Student: A leucine and a nearby arginine stand on a loop at this site on acyl-coenzyme A thioesterase THEM4 from Clostridia, facing the helices of a 78-residue minibinder.

Target: MGLEEKNVQLCFGCGQDNPIGLKLSFRREGDLFRGEFTAREEHQGYPGMVHGGIIATLLDEVMANNLFDRGIFVVTAEITVRYVHRVPIGEKLFLFSRQLDRRRRLYEMEAWIEDNLGRILAQSRGKMLEITKERGSEDADKGRSFKAVKEKADK

Starting binder: QPPMSFYDALDYYLETGEIPPEFQGGPNGDLAREMIKAFAEALRQAKSDEERFRVRREIREFVENNPYFRRLYELSRQ

This is the structural model for those sequences.
């Protein structure tokens, strides 16, 4: 099996090659890590409202990608989501995350979603567990995978 | 019926150019109208995503640091 970047490109959240993916991208600006997303009808739960599972995916991805951007490869061990305000379909959403704490390989993260006026629509805390690049690249198709570990390929 | 929040009033103004009737009177209404117009102008004047981000932070800080508008927002979510 190839250990290339294919699995990252099929991630439901940030995979650019996933035909049903959210195709999220992120950037770091100062102390904040951020992204944007505009939901379509296919992402709704009740008509006109973004499904709670999509909201959870947005929050999980902005937390995990904060760490990936820093070269820290993680899997989500726990995520808690507070749904603060309804999230409408068709409006641009702003995603943010920051690290709260670290205990050994466990990173505690927070994330939130804002509308175009800065209103908080959802909030989250996550516990992200650091994994080795080799293990994360080979075994975790669900997690963010990074370039294959060459050491295994040498044989 | 949940009350209209400052955010709702600002959305309404951005869409229509009008201050909602709920914010037309009293000292809180006077402050709301002043700040709605100021924030709308700041959003219109912003030329980059970074400037818009700063304005959004200012809007939220105003709401969260003003007990009347903070409470109004809390009630609007019920």
């Amino acid at each position: 099996m190839g250990l290339e970047e294919k699995n990252v490109q099929l991630c439901f959240g940030c995979g650019q090659d996933n035909p049903i993916g959210l195709k999220l991208s992120f950037r770091r600006e100062g102390d904040l890590f951020r992204g944007e997303f505009t939901a379509r009808e296919e992402h709704q739960g009740y008509p006109g409202m973004v499904h709670g599972g999509i909201i959870a995916t947005l929050l999980d991805e902005v937390m995990a990608n904060n760490l990936f951007d820093r070269g820290i490869f993680v899997v989500t061990a726990e995520i808690t989501v507070r749904y603060v305000h309804r999230v409408p379909i068709g409006e641009k959403l702003f995603l943010f995350s920051r690290q709260l704490d670290r205990r050994r390989r466990l990173y505690e993260m927070e994330a939130w979603i804002e509308d175009n006026l800065g209103r908080i629509l959802a909030q989250s805390r996550g516990k992200m567990l650091e994994i080795t690049k080799e293990r994360g690249s080979e075994d975790a198709d669900k997690g963010r995978s990074f370039k294959a570990v060459k050491e295994k390929a040498d044989k | 019926q949940p009350p209209m929040s400052f955010y709702d009033a600002l959305d309404y103004y951005l869409e229509t150019g009008e201050i909602p009737p709920e914010f037309q009177g009293g000292p809180n209404g006077d402050l709301a109208r002043e700040m709605i117009k100021a924030f709308a102008e700041a959003l219109r004047q912003a030329k980059s995503d970074e400037e818009r981000f700063r304005v959004r932070r200012e809007i939220r800080e105003f709401v969260e640091n003003n007990p009347y508008f903070r409470r109004l927002y809390e009630l609007s979510r019920q």

Tutor: Those are the target's Leu117 and Arg119. All structures and outcomes here are computed, not measured.

Student: The first step is Y7W in binder helix 1, where Tyr7 rests against both. Evaluate its effect on predicted affinity.

Tutor: Predicted affinity decreases sharply, and the variant cannot be placed reliably. Tryptophan may be too bulky here.

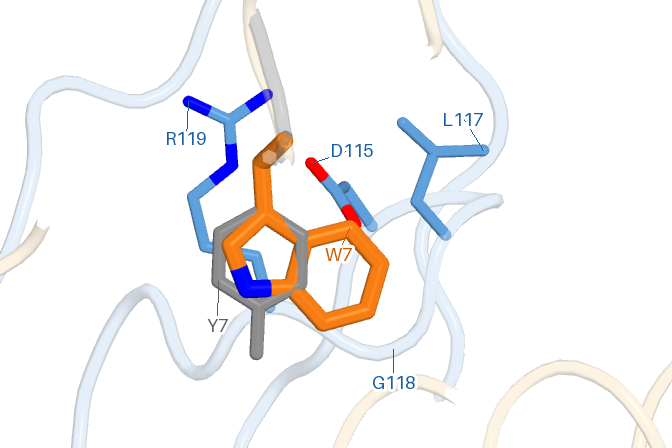
Y7W overlaid on the earlier pose, with the old side chain gray, the new one orange, and target Asp115, Leu117, Gly118 and Arg119 blue. Only one of the repeated predictions is pictured each time, with dashes for its possible hydrogen bonds; only those that persist from model to model count as bonds in the text.

Student: Binder Asp8 forms a salt bridge with target Arg119. Is D8Q predicted to be the better binder?

Tutor: No, predicted far worse, with no dependable binding mode. Losing the charge that pairs with Arg119 is the likely cause.

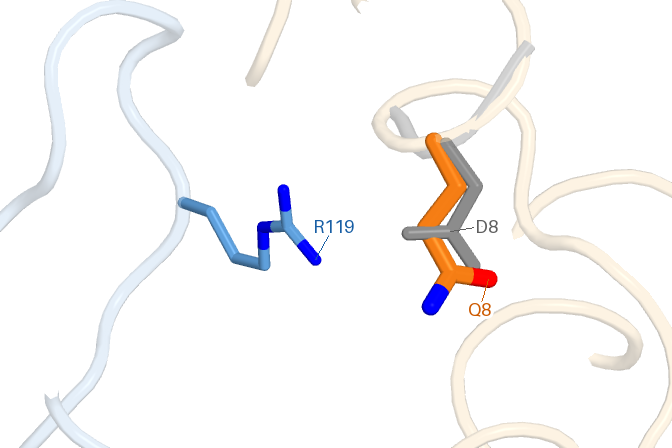
D8Q overlaid on the earlier pose beside target Arg119.

Student: Binder Asp11 touches target Leu117 and pairs with Arg119. Tell me whether D11R gains or loses modelled affinity.

Tutor: Neither; it is predicted about the same. Arg11 bridges to target Glu91 and Asp115 and hydrogen-bonds to Asn116, but sits near positive Arg119, while binder Tyr7 loses its Leu117 contact. These effects may cancel. The start remains the running best.

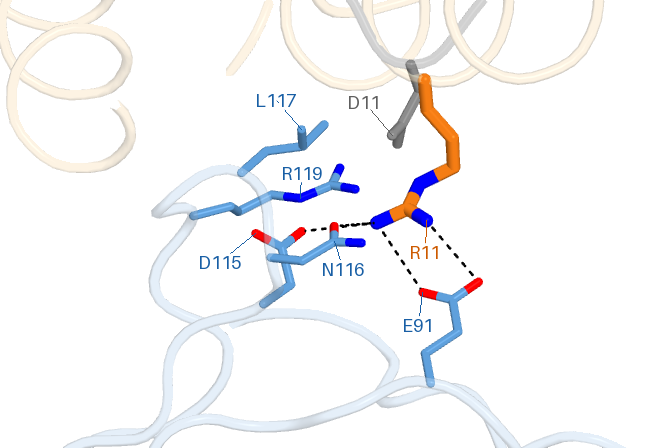
D11R with target Glu91, Asp115, Asn116, Leu117 and Arg119.

Student: In helix 3, binder Arg56 lies against target Phe94, Asn116, Leu117 and Gly118. Evaluate R56H.

Tutor: Computed affinity drops steeply, and no trustworthy complex emerges. Histidine probably lacks the reach to follow that surface.

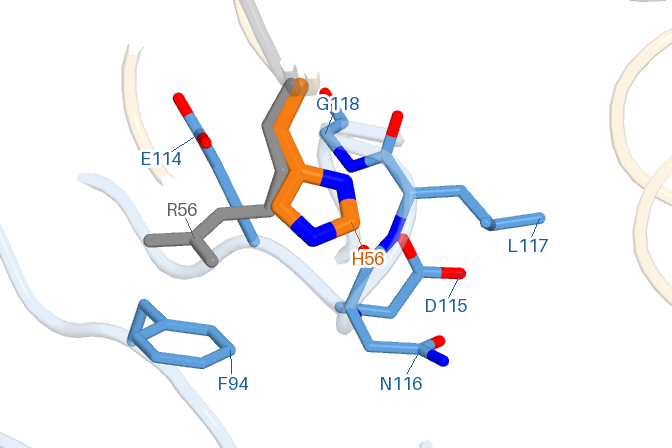
R56H overlaid on the earlier pose near target Phe94 and Glu114 through Gly118.

Student: In helix 4, binder Tyr73 leans on target Arg119. Is Y73E predicted to bind better?

Tutor: Yes, predicted far better, and it becomes the running best. Glu73 hydrogen-bonds to target His85, which plausibly outweighs binder Arg77 coming close to the like-charged target Arg82.

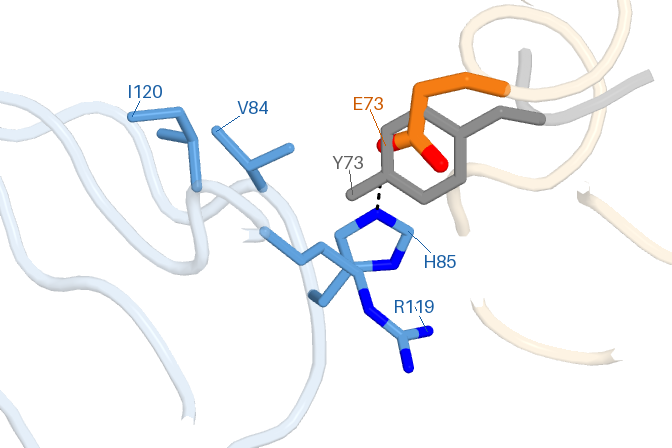
Y73E with target Val84, His85, Arg119 and Ile120.

Student: With Y73E carried forward, R56L replaces the binder arginine lying along target Phe94 and the Leu117 loop. Does it gain or lose?

Tutor: It loses much of its predicted affinity, and its placement is uncertain. A shorter, purely hydrophobic chain apparently cannot stand in for arginine.

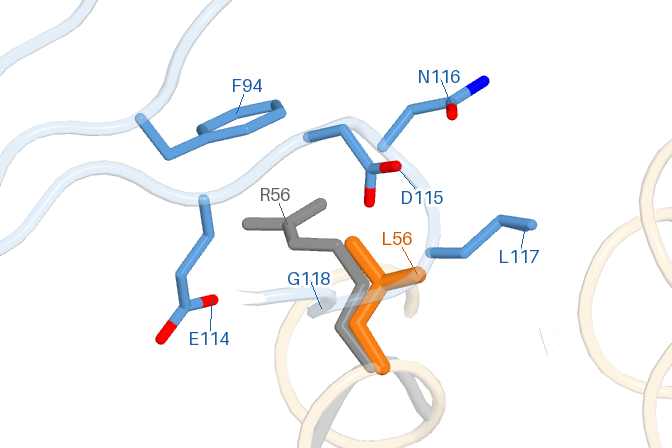
R56L overlaid on the earlier pose near target Phe94 and Glu114 through Gly118.

Student: Binder Phe53 sits against Arg34 and Phe96 on the target's strands. Evaluate F53A.

Tutor: Expected affinity decreases. Ala53 only grazes Arg34, and binder Asp11 and Arg57 lose their salt bridges to target Arg119 and Glu114. New contacts with target Gly118 and Arg86 seem not to make up for the missing ring.

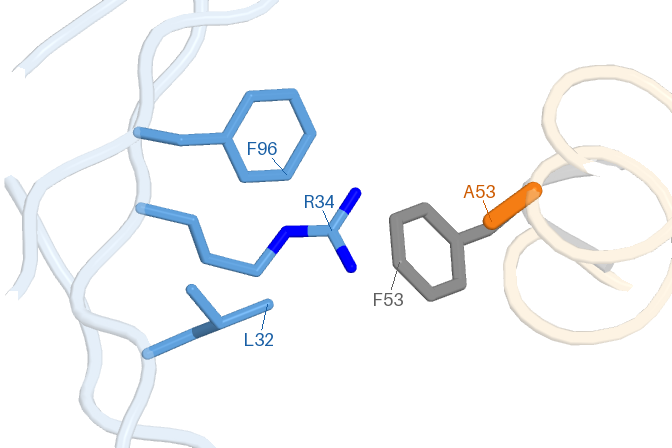
F53A with target Leu32, Arg34 and Phe96.

Student: Binder Ile59 contacts target Leu117. Is I59L predicted to be better?

Tutor: No, predicted far worse. Leu59 still meets Leu117; binder Glu50 loses a salt bridge to target Arg34, while binder Asp49 gains one to target Arg27. The contacts don't explain so large a drop.

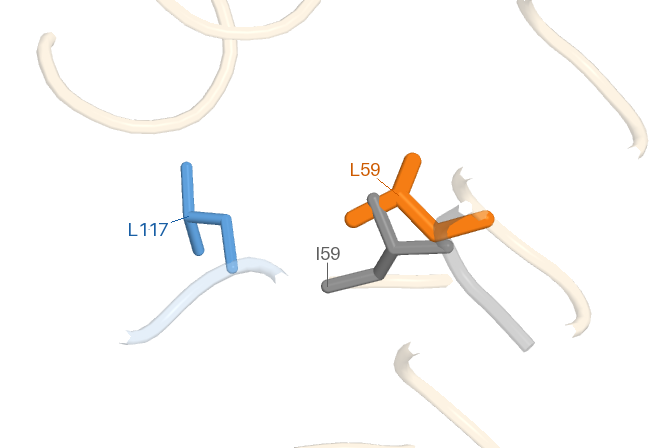
I59L with target Leu117.

Student: Binder Glu73 hydrogen-bonds to target His85. Does the E73D substitution gain or lose?

Tutor: It loses predicted affinity. Asp73 lacks that bond and merely brushes target Arg119, and binder Asp11 lets go of Leu117 and Arg119. The charge is unchanged, so length probably matters.

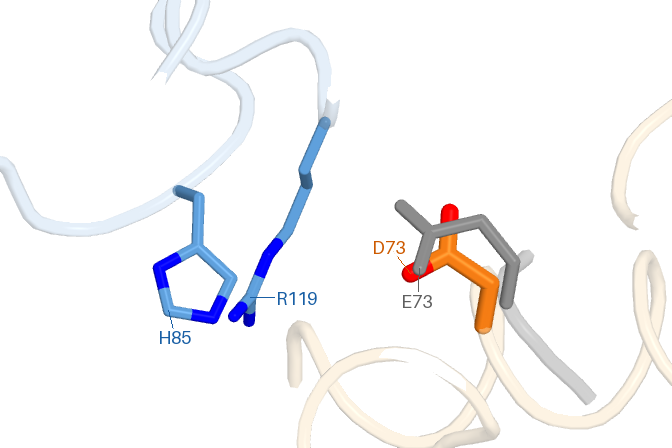
E73D with target His85 and Arg119.

Student: Evaluate R56F, at the binder arginine spanning target Phe94 and the Leu117 loop.

Tutor: Modelled affinity decreases greatly, with no convincing docked arrangement. A rigid ring presumably mimics neither arginine's flexible chain nor its polar tip.

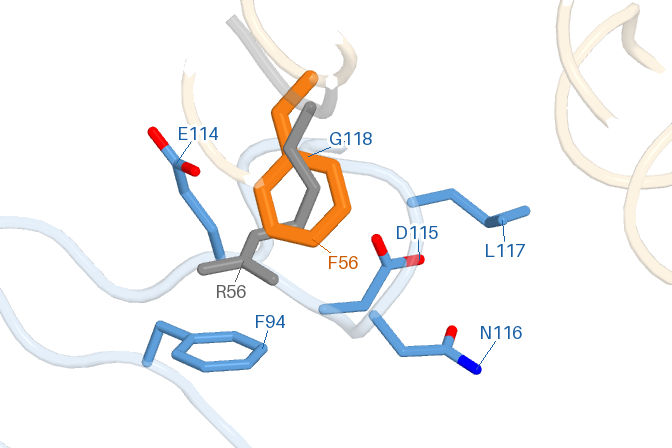
R56F with target Phe94 and Glu114 through Gly118.

Student: Is Y7L predicted to be better, given that binder Tyr7 contacts target Leu117 and Arg119?

Tutor: No, predicted far worse, and the complex is unresolved. Since tryptophan also fares badly, tyrosine's particular shape or hydroxyl may be needed.

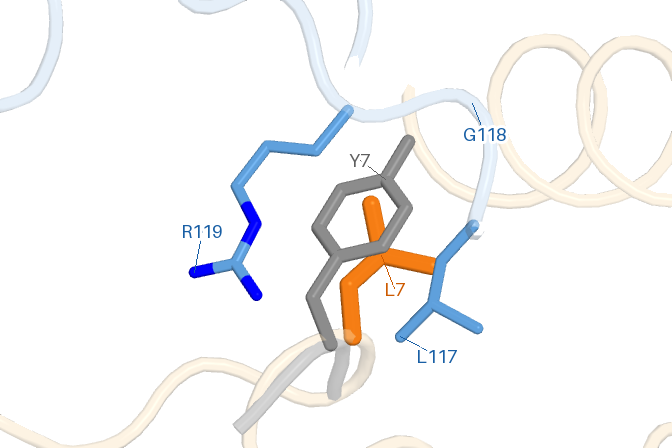
Y7L overlaid on the earlier pose near target Leu117, Gly118 and Arg119.

Student: F53R replaces the binder ring touching target Arg34 and Phe96. Tell me whether it gains or loses.

Tutor: It loses heavily in predicted affinity and finds no reliable position. As with alanine, the ring is gone, and repulsion from Arg34 may add to the cost.

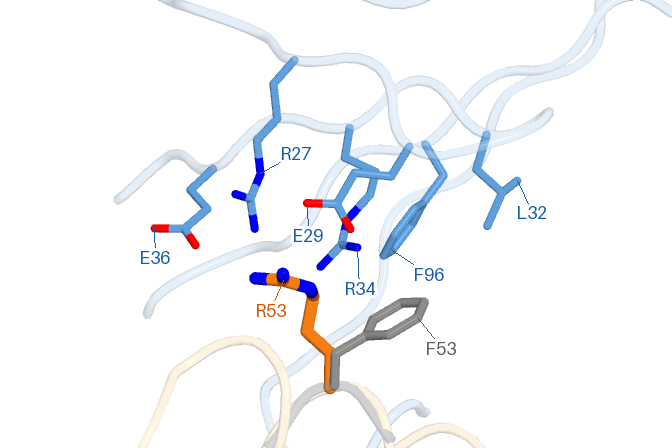
F53R overlaid on the earlier pose near target Arg27, Glu29, Leu32, Arg34, Glu36 and Phe96.

Student: Binder Arg77 rests on target Val84 and His85, near positive Arg82. Evaluate R77Y.

Tutor: Predicted affinity falls sharply. Tyr77 still meets Val84 and His85 and adds a hydrogen bond to the Val84 backbone, so local contacts don't explain it. Binder Asp11 parting from target Leu117 and Arg119 may contribute.

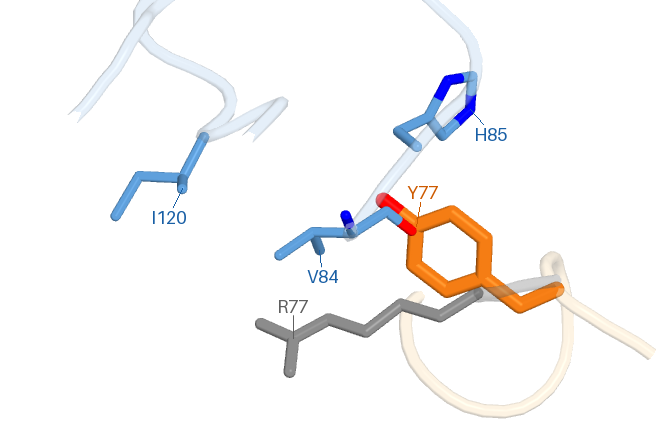
R77Y with target Val84, His85 and Ile120.

Student: This step repeats D11R, now alongside Y73E. Binder Asp11 touches target Leu117, pairs with Arg119 and lies near negative Asp115. Is the variant predicted to be better?

Tutor: Yes, predicted better, making Y73E+D11R the running best. Arg11 again bridges to target Glu91 and Asp115 and hydrogen-bonds to Asn116, this time keeping the Leu117 contact. Target Arg119 gains a salt bridge from binder Glu73 and a hydrogen bond from binder Ser5. Glu73 may take over Asp11's old role, which would explain why this substitution helps only now.

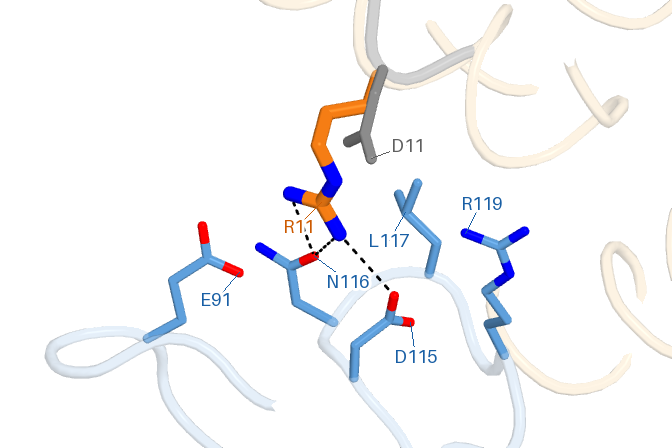
D11R with target Glu91, Asp115, Asn116, Leu117 and Arg119.

Student: In that design, binder Arg56 still covers target Phe94 and Asn116 through Gly118, close to positive Arg34. Does R56K gain or lose?

Tutor: It loses a great deal of computed affinity. Lys56 keeps the loop contacts but misses Phe94. Charge alone seems insufficient; with histidine, leucine and phenylalanine also far worse, the site likely favors arginine's reach and flat guanidinium group.

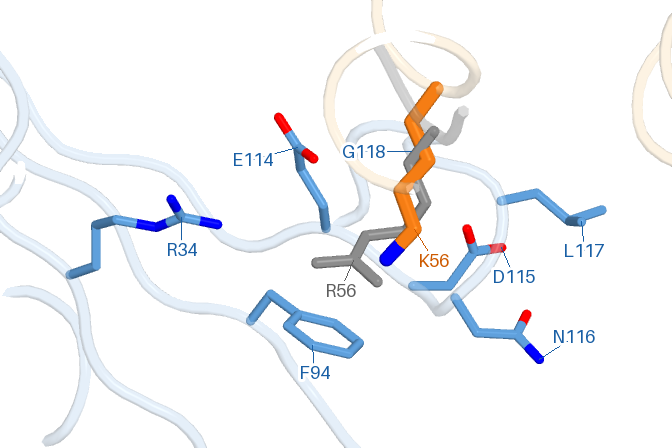
R56K with target Arg34, Phe94 and Glu114 through Gly118.

Student: Binder Leu14 only skims target Leu117. Evaluate L14E.

Tutor: Expected affinity decreases. Glu14 makes the same faint contact, so the contacts offer no clear reason.

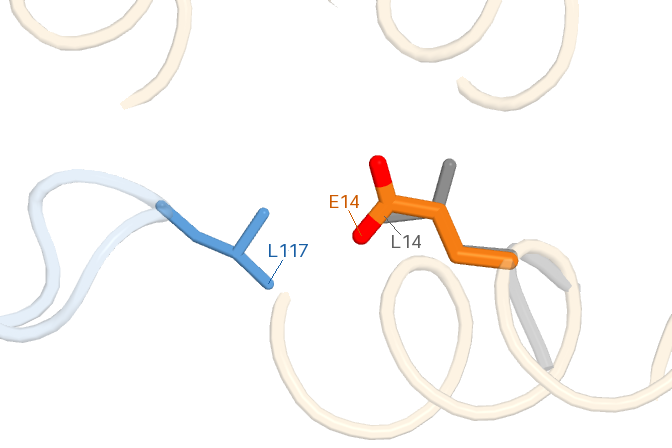
L14E with target Leu117.

Student: Binder Asp8 pairs with target Arg119. Is D8E predicted to be the better binder?

Tutor: No, predicted comparable, so Asp8 stays. Glu8 keeps the salt bridge and also lies against Arg119. Taken with D8Q, this suggests that charge matters more than length here.

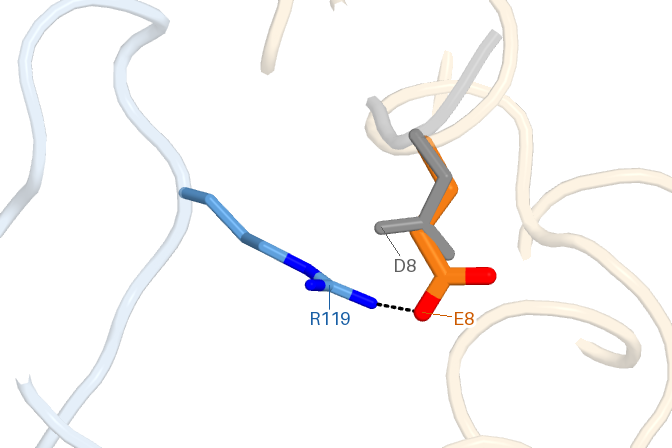
D8E with target Arg119.

Student: Which design is best overall?

Tutor: Y73E+D11R, predicted to bind far better than the start, with a confidently modelled interface.

Its sequence: QPPMSFYDALRYYLETGEIPPEFQGGPNGDLAREMIKAFAEALRQAKSDEERFRVRREIREFVENNPYFRRLEELSRQ

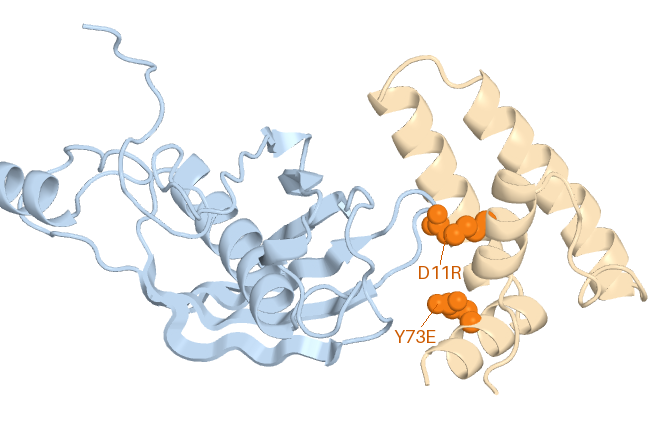
The whole final complex, with the target pale blue, the binder pale orange, and the Y73E+D11R side chains as orange spheres.

Student: What does this target want from a binder?

Tutor: The predictions favor surrounding the target's Leu117 loop. Binder Tyr7 lies along it, and binder Arg56 reaches from it to target Phe94. Beside them, binder Phe53 supplies an aromatic face for target Arg34 and Phe96.

They also favor matched charges: either acid at binder position 8 for target Arg119, and a glutamate at 73, long enough to reach target His85. With that glutamate present, an arginine at 11 is preferred, facing target Glu91 and Asp115.

They disfavor replacing binder Tyr7, Phe53 or Arg56, neutralizing Asp8 and shortening Glu73. I59L, R77Y and L14E are also predicted to weaken binding although their local packing survives, so a substitution that preserves contacts need not be harmless.